User: A phenylalanine in a loop near the N-terminus marks this site on a bacterial DUF861 domain-containing protein. I have a 65-residue minibinder designed against it.

Target: MRATRDELPILFGAEPATVRGADWEGLRAMIVSLPAGTDLAPVLKGLPNDLCPCPHWGYVLKGRIRVTYAEGEEILRAGDLFYLPPGHTPLVEEDVEFVEFSRPAEHQAVLDVVERNVAAAGAA

Starting binder: QSESDKKKDAEMAFALFIMLQVMKTRGPTARTIEFYAKAEEYYKDSPERFRRVMAKARKLARLSQ

Computed backbone of the complex, before any changes:
Amino acid sequence: MRATRDELPILFGAEPATVRGADWEGLRAMIVSLPAGTDLAPVLKGLPNDLCPCPHWGYVLKGRIRVTYAEGEEILRAGDLFYLPPGHTPLVEEDVEFVEFSRPAEHQAVLDVVERNVAAAGAA
Amino acid sequence: QSESDKKKDAEMAFALFIMLQVMKTRGPTARTIEFYAKAEEYYKDSPERFRRVMAKARKLARLSQ
């Protein structure tokens, strides 16, 4: 099975900030697009240490991301194969597109928190 | 209001939150102007929903570092 970016359904977001993907044989295969200036920290509140606990395996197609961990950081650039262990948050420095693979249940748990944080913002 | 509508509003608020961050970093661009216009059009018959979605996006953008 195969799909282009535009054939993959949006799991969350809207252009130009989308997580597109499908669950294939127990793995969530994704293409993620995020514009420069994106900082996801506000929508990760409530996760362990307010950081994403979902491990990511992937490859950067274009752009640059600064990934912060509890103890350090690293820069991912176009052409990098990467693994992000639990406890990370991204800051997008150049418009990024990357392929990501994650376990479906762990990834969905993060998306559910993101949606909850967005829904709860501005409440009382 | 259906679960589909609630999810769509959350996705729109998320995208507007990201566009506000882009505008803070890069200033107004064709992309941010176009997205804002599309969001206004999507909610043209529901201005109260649009105001709530924008309030959520602004709240999240204020929490950015």
């Amino acid at each position: 099975m195969r799909a282009t970016r535009d054939e993959l359904p949006i799991l969350f977001g809207a252009e130009p900030a989308t997580v597109r993907g499908a669950d294939w044989e127990g793995l969530r295969a994704m293409i993620v697009s995020l514009p420069a200036g994106t900082d996801l920290a506000p929508v990760l509140k409530g996760l362990p240490n307010d950081l994403c606990p979902c491990p990511h395996w992937g490859y950067v197609l274009k752009g640059r991301i600064r990934v912060t961990y509890a103890e350090g950081e690293e820069i991912l650039r176009a052409g990098d194969l990467f693994y992000l262990p639990p406890g990370h948050t991204p800051l997008v420095e150049e418009d990024v597109e990357f392929v990501e693979f994650s376990r479906p249940a762990e990834h969905q748990a993060v998306l559910d928190v993101v949606e909850r944080n967005v829904a709860a913002a501005g409440a009382a | 209001q259906s679960e589909s509508d609630k999810k769509k509003d959350a996705e729109m608020a998320f995208a507007l939150f990201i566009m506000l961050q882009v505008m803070k970093t890069r200033g107004p661009t064709a992309r941010t102007i176009e997205f804002y216009a599309k969001a206004e059009e999507y909610y043209k018959d529901s201005p109260e929903r649009f105001r709530r979605v924008m309030a959520k996006a602004r709240k999240l953008a204020r929490l950015s570092q």

How should I read the effects of mutating the binder?

Advisor: As predictions, since every structure and outcome here comes from a computer model and none is measured. Each round is compared with the parent sequence, the best design up to that point.

User: What does p.Glu11Gln/p.Ala15Leu do?

Advisor: In the binder's first helix, Glu11 lies against target Phe12 and Gly13, hydrogen-bonding to the Gly13 backbone, while Ala15 touches target Ala14. Computed binding goes down sharply. The model cannot place the binder reliably, so neither mutation can be singled out.

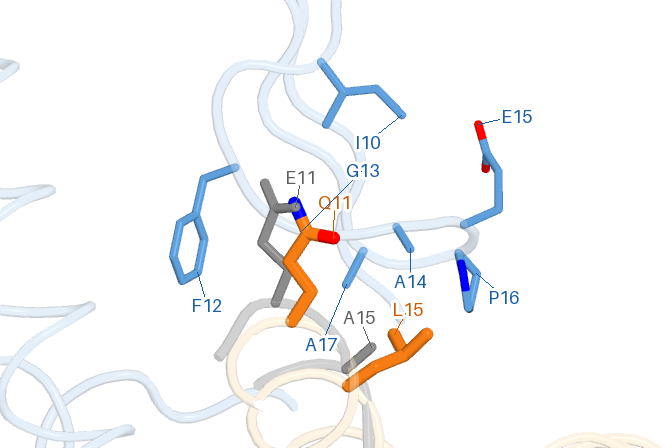
The p.Glu11Gln/p.Ala15Leu changes beside target Phe12, Gly13 and Ala14, with old side chains gray, new ones orange and target residues blue. Dashes in these pictures mark polar contacts in a single prediction; only those that persist from model to model count as bonds in the text.

User: And p.Glu11Ala alone, at that same loop contact?

Advisor: It ranks lower. Alanine touches only target Gly13, and binder Lys7 also loses its hydrogen bond to the target's Leu11 backbone. Glutamate probably helps hold the helix against this loop.

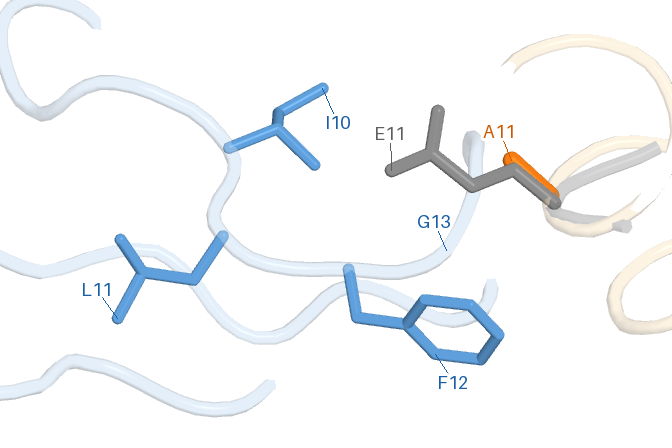
Position 11 with p.Glu11Ala, near target Leu11, Phe12 and Gly13.

User: What about p.Ile18Ala/p.Ser64Tyr?

Advisor: Ile18 nestles among target Ala17, Pro35 and Thr38, while Ser64, in the third helix, grazes target Asp39 and Pro42. The pair is expected to hurt. Ala18 keeps only Pro35, and Tyr64 meets target Ala41 and Pro42. Lost hydrophobic filling is plausible, though tyrosine could also be responsible.

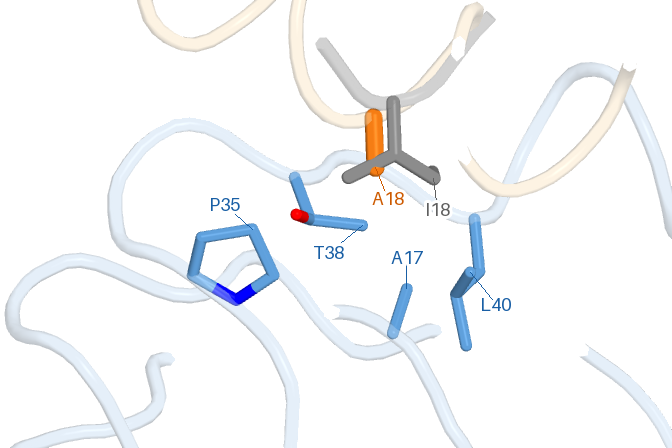
The p.Ile18Ala change amid target Ala17, Pro35, Thr38 and Leu40.

User: How does p.Lys7Ala fare?

Advisor: Lys7 hydrogen-bonds to the target's Leu11 backbone and rests against target Glu115. Its replacement is predicted to be strongly deleterious. Alanine hardly reaches Glu115, and binder Glu11 loses its bond to target Gly13. Lysine's length and positive charge likely suit this spot between a backbone and an acid.

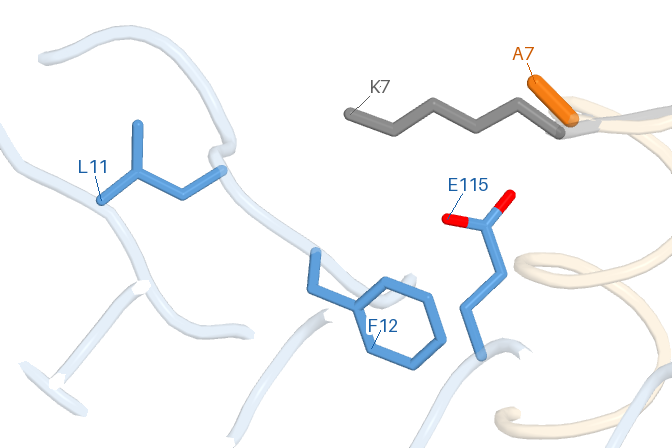
A view of p.Lys7Ala with target Leu11, Phe12 and Glu115.

User: What happens with p.Leu60Phe?

Advisor: Leu60, in the third helix, contacts target Val43, Val118 and Ala121. The mutant ranks far lower, with no dependable binding arrangement. The ring may be too bulky for this hydrophobic patch.

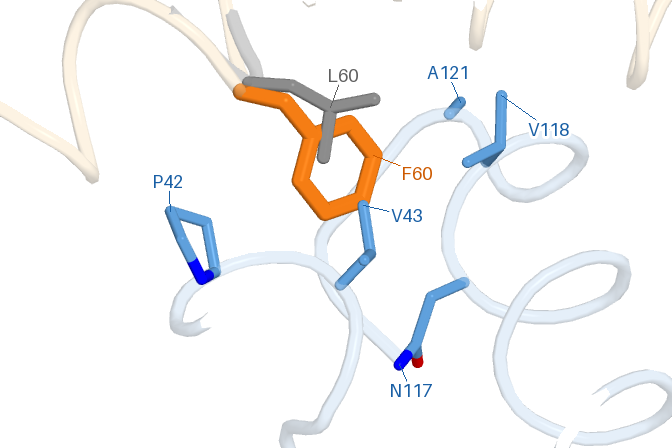
The p.Leu60Phe change facing target Val43, Val118 and Ala121.

User: And p.Lys56Ile/p.Lys59Thr?

Advisor: Both lysines touch target Ala121. Lys56 also touches target Ala119 and hydrogen-bonds to both alanines' backbones. Computed binding goes down. Ile56 lies against target Val118, Ala121 and Gly122, Thr59 retains Ala121, and binder Glu11 loses its hydrogen bond to the loop. Either new side chain might sit awkwardly, as both are beta-branched, a shape helices disfavor.

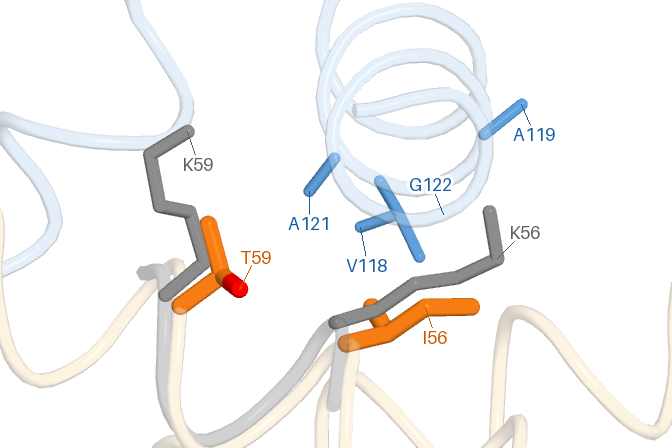
Target Val118, Ala119, Ala121 and Gly122 around p.Lys56Ile/p.Lys59Thr.

User: What if those lysines beside target Ala121 undergo p.Lys56Val/p.Lys59Thr?

Advisor: This too is expected to hurt. Valine reaches the same residues as isoleucine, and binder Arg26 loses its salt bridge to target Asp95. Both rounds include Thr59, so the cause remains unresolved.

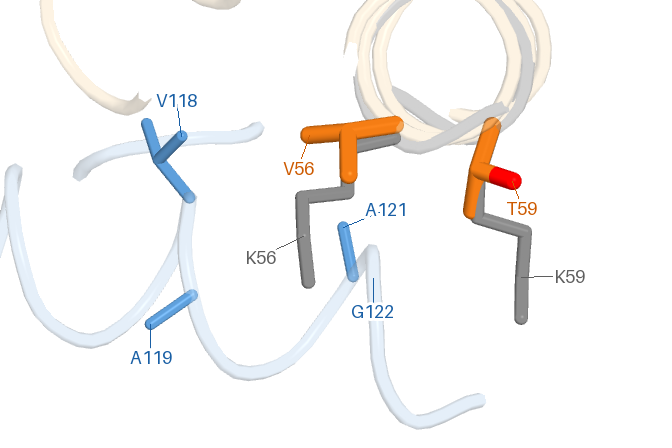
The p.Lys56Val/p.Lys59Thr pair next to target Val118, Ala121 and Gly122.

User: How about p.Lys7Val/p.Glu11Pro?

Advisor: These replace both residues that hydrogen-bond to the backbone around target Phe12. The result ranks far lower, and the binder's placement is uncertain. Neither new side chain can make those bonds, and proline may also distort the helix.

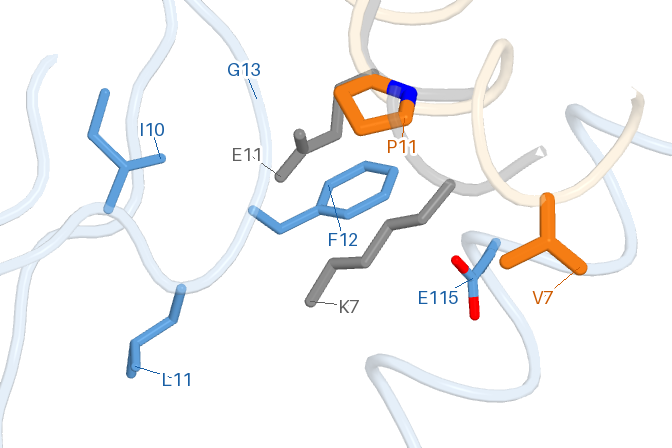
The p.Lys7Val/p.Glu11Pro pair near target Leu11, Phe12, Gly13 and Glu115.

User: What does p.Lys56Ala do by itself?

Advisor: It removes the lysine bonded to target Ala119 and Ala121. Computed binding goes up, and this becomes the parent sequence. Ala56 touches only Ala121, so the contacts do not explain the gain. Perhaps a small, helix-favoring residue fits more comfortably here.

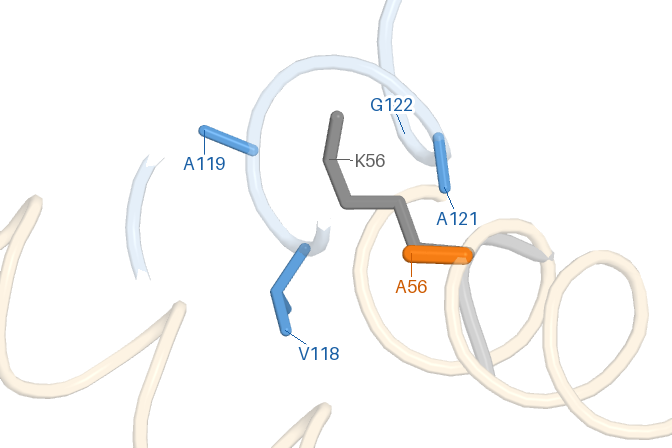
Position 56 with p.Lys56Ala, beside target Val118, Ala119 and Ala121.

User: And p.Lys59Arg?

Advisor: Lys59 leans on target Ala121. The swap is predicted to be neutral and is not kept. Arginine preserves that contact and adds target Ala124, the terminal residue, which may be too mobile to offer much.

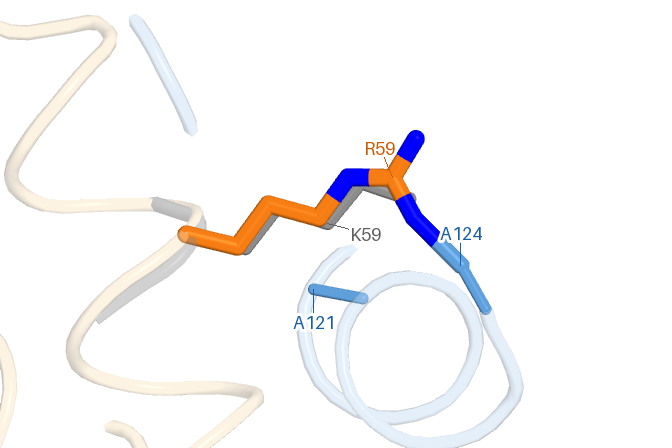
A view of p.Lys59Arg with target Ala121 and Ala124.

User: What comes of p.Phe17Met/p.Met19Val?

Advisor: In the first helix, Phe17 covers target Pro42 and Val43, and Met19 touches target Pro16. The pair ranks about level with the parent sequence, which stays. Met17 keeps Val43 and Val19 keeps Pro16, suggesting that smaller hydrophobic residues suffice, unless the effects cancel.

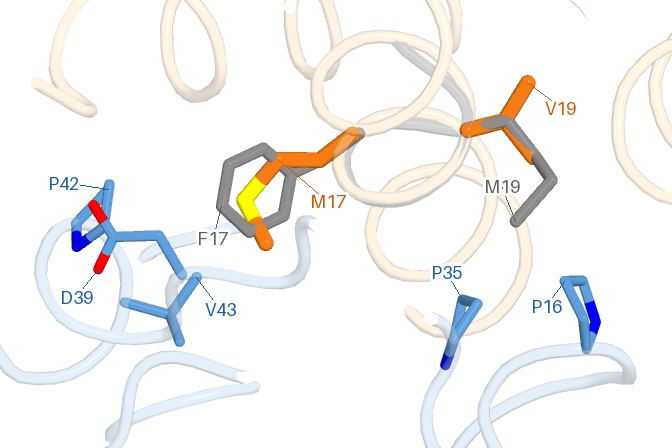
The p.Phe17Met/p.Met19Val pair with target Pro16, Pro42 and Val43.

User: And p.Phe17Trp/p.Ala55Gly?

Advisor: Phe17 again starts on target Pro42 and Val43, while Ala55 has no consistent target contact. The combination is predicted to be deleterious. Tryptophan adds target Asp39 and Leu40, and Gly55 skims target Ala121. Despite the extra contact, the larger ring may crowd the site, or glycine may loosen the third helix.

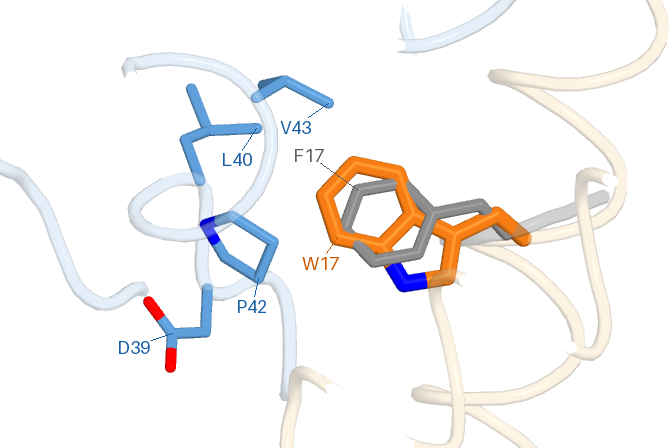
The p.Phe17Trp change against target Asp39, Leu40, Pro42 and Val43.

User: What about p.Phe14Ile?

Advisor: Binder Phe14 sits among target Phe12, Leu40 and Val114. Computed binding goes down steeply. Isoleucine touches Phe12 and target Val118 but misses Leu40 and Val114, and binder Lys7 loses its hydrogen bond. The aromatic ring probably fills a hollow that the shorter side chain cannot.

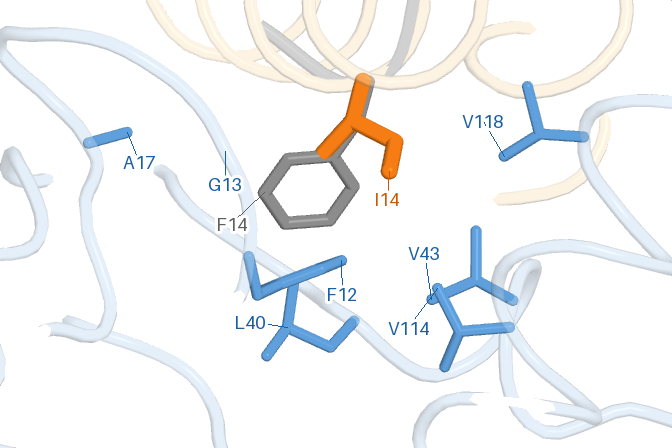
Target Phe12, Leu40, Val114 and Val118 surrounding p.Phe14Ile.

User: How does p.Phe17Met/p.Thr25Leu fare?

Advisor: Besides Phe17 on target Pro42 and Val43, this changes Thr25, which touches target Gly37. It is expected to help and becomes the parent sequence. Met17 holds Val43, and Leu25 meets target Ala36. Leucine may offer better nonpolar contact and a steadier helix, but neither mutation appears alone.

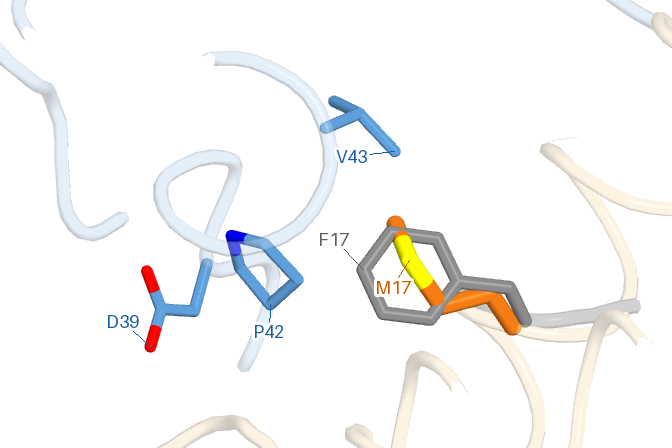
A view of p.Phe17Met with target Asp39, Pro42 and Val43.

User: And p.Ala13Gly/p.Ala61Phe?

Advisor: Ala13 only brushes target Val118, and Ala61 makes no lasting target contact. The design ranks higher, so both mutations carry forward. Their own contacts are unchanged, although binder Met17 and Ser64 now rest on target Pro42. A small shift of the helices is possible, but the cause is unclear.

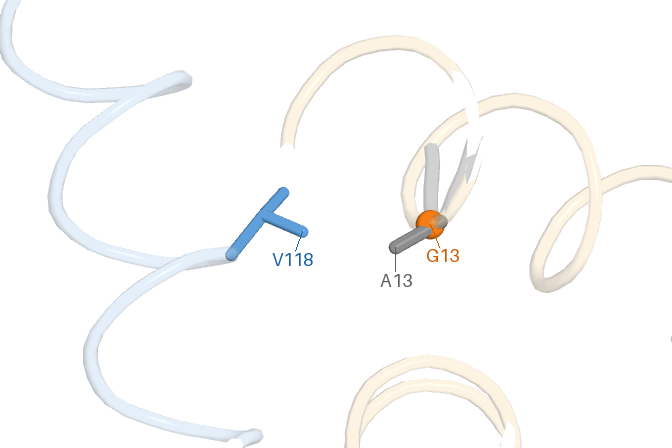
Position 13 with p.Ala13Gly, near target Val118.

User: What does p.Ala55Val/p.Leu60Phe do?

Advisor: Ala55 now grazes target Ala121, and Leu60 contacts target Pro42, Val43, Val118 and Ala121. The pair is predicted to be strongly deleterious. Val55 still only grazes Ala121. Phe60 adds target Asn117, while binder Met17 loses Pro42. Given the earlier result for Phe60 alone, crowding by the ring is the likelier cause.

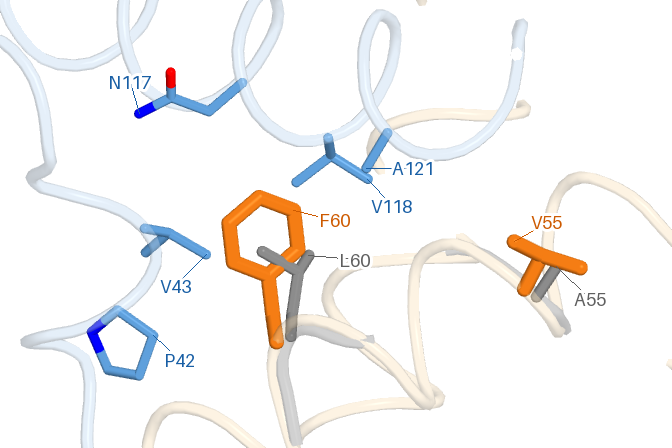
The p.Ala55Val/p.Leu60Phe pair near target Pro42, Val43, Asn117, Val118 and Ala121.

User: Which design is best overall?

Advisor: The one carrying p.Ala13Gly/p.Phe17Met/p.Thr25Leu/p.Lys56Ala/p.Ala61Phe. It ranks far higher than the start, with a confidently predicted interface.

Final binder: QSESDKKKDAEMGFALMIMLQVMKLRGPTARTIEFYAKAEEYYKDSPERFRRVMAAARKLFRLSQ

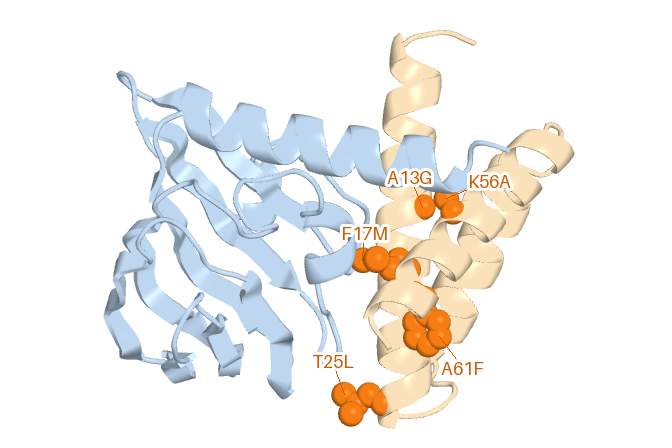
The final complex, with the target pale blue, the binder pale orange and side chains that differ from the start as orange spheres.

User: So what does this target want from a binder?

Advisor: The predictions favor a hydrophobic center with polar anchors. Binder Phe14 supplies an aromatic ring among target Phe12, Leu40 and Val114, and Leu60 fits between target Val43 and Val118. Lys7 and Glu11 hydrogen-bond to the target's backbone at Leu11 and Gly13.

Around these, the predictions favor alanine at binder position 56 and, more tentatively, medium-sized hydrophobic residues at 17, 18 and 25. Position 59 accepts lysine or arginine. Gly13 and Phe61 in the binder are supported only as a pair.

They disfavor shortening binder Lys7 or Glu11, replacing Phe14 with isoleucine, and putting phenylalanine at 60. Beta-branched residues at 56 and 59 together, or Trp17 with Gly55, are also expected to hurt. Touching more of the target does not by itself raise computed binding.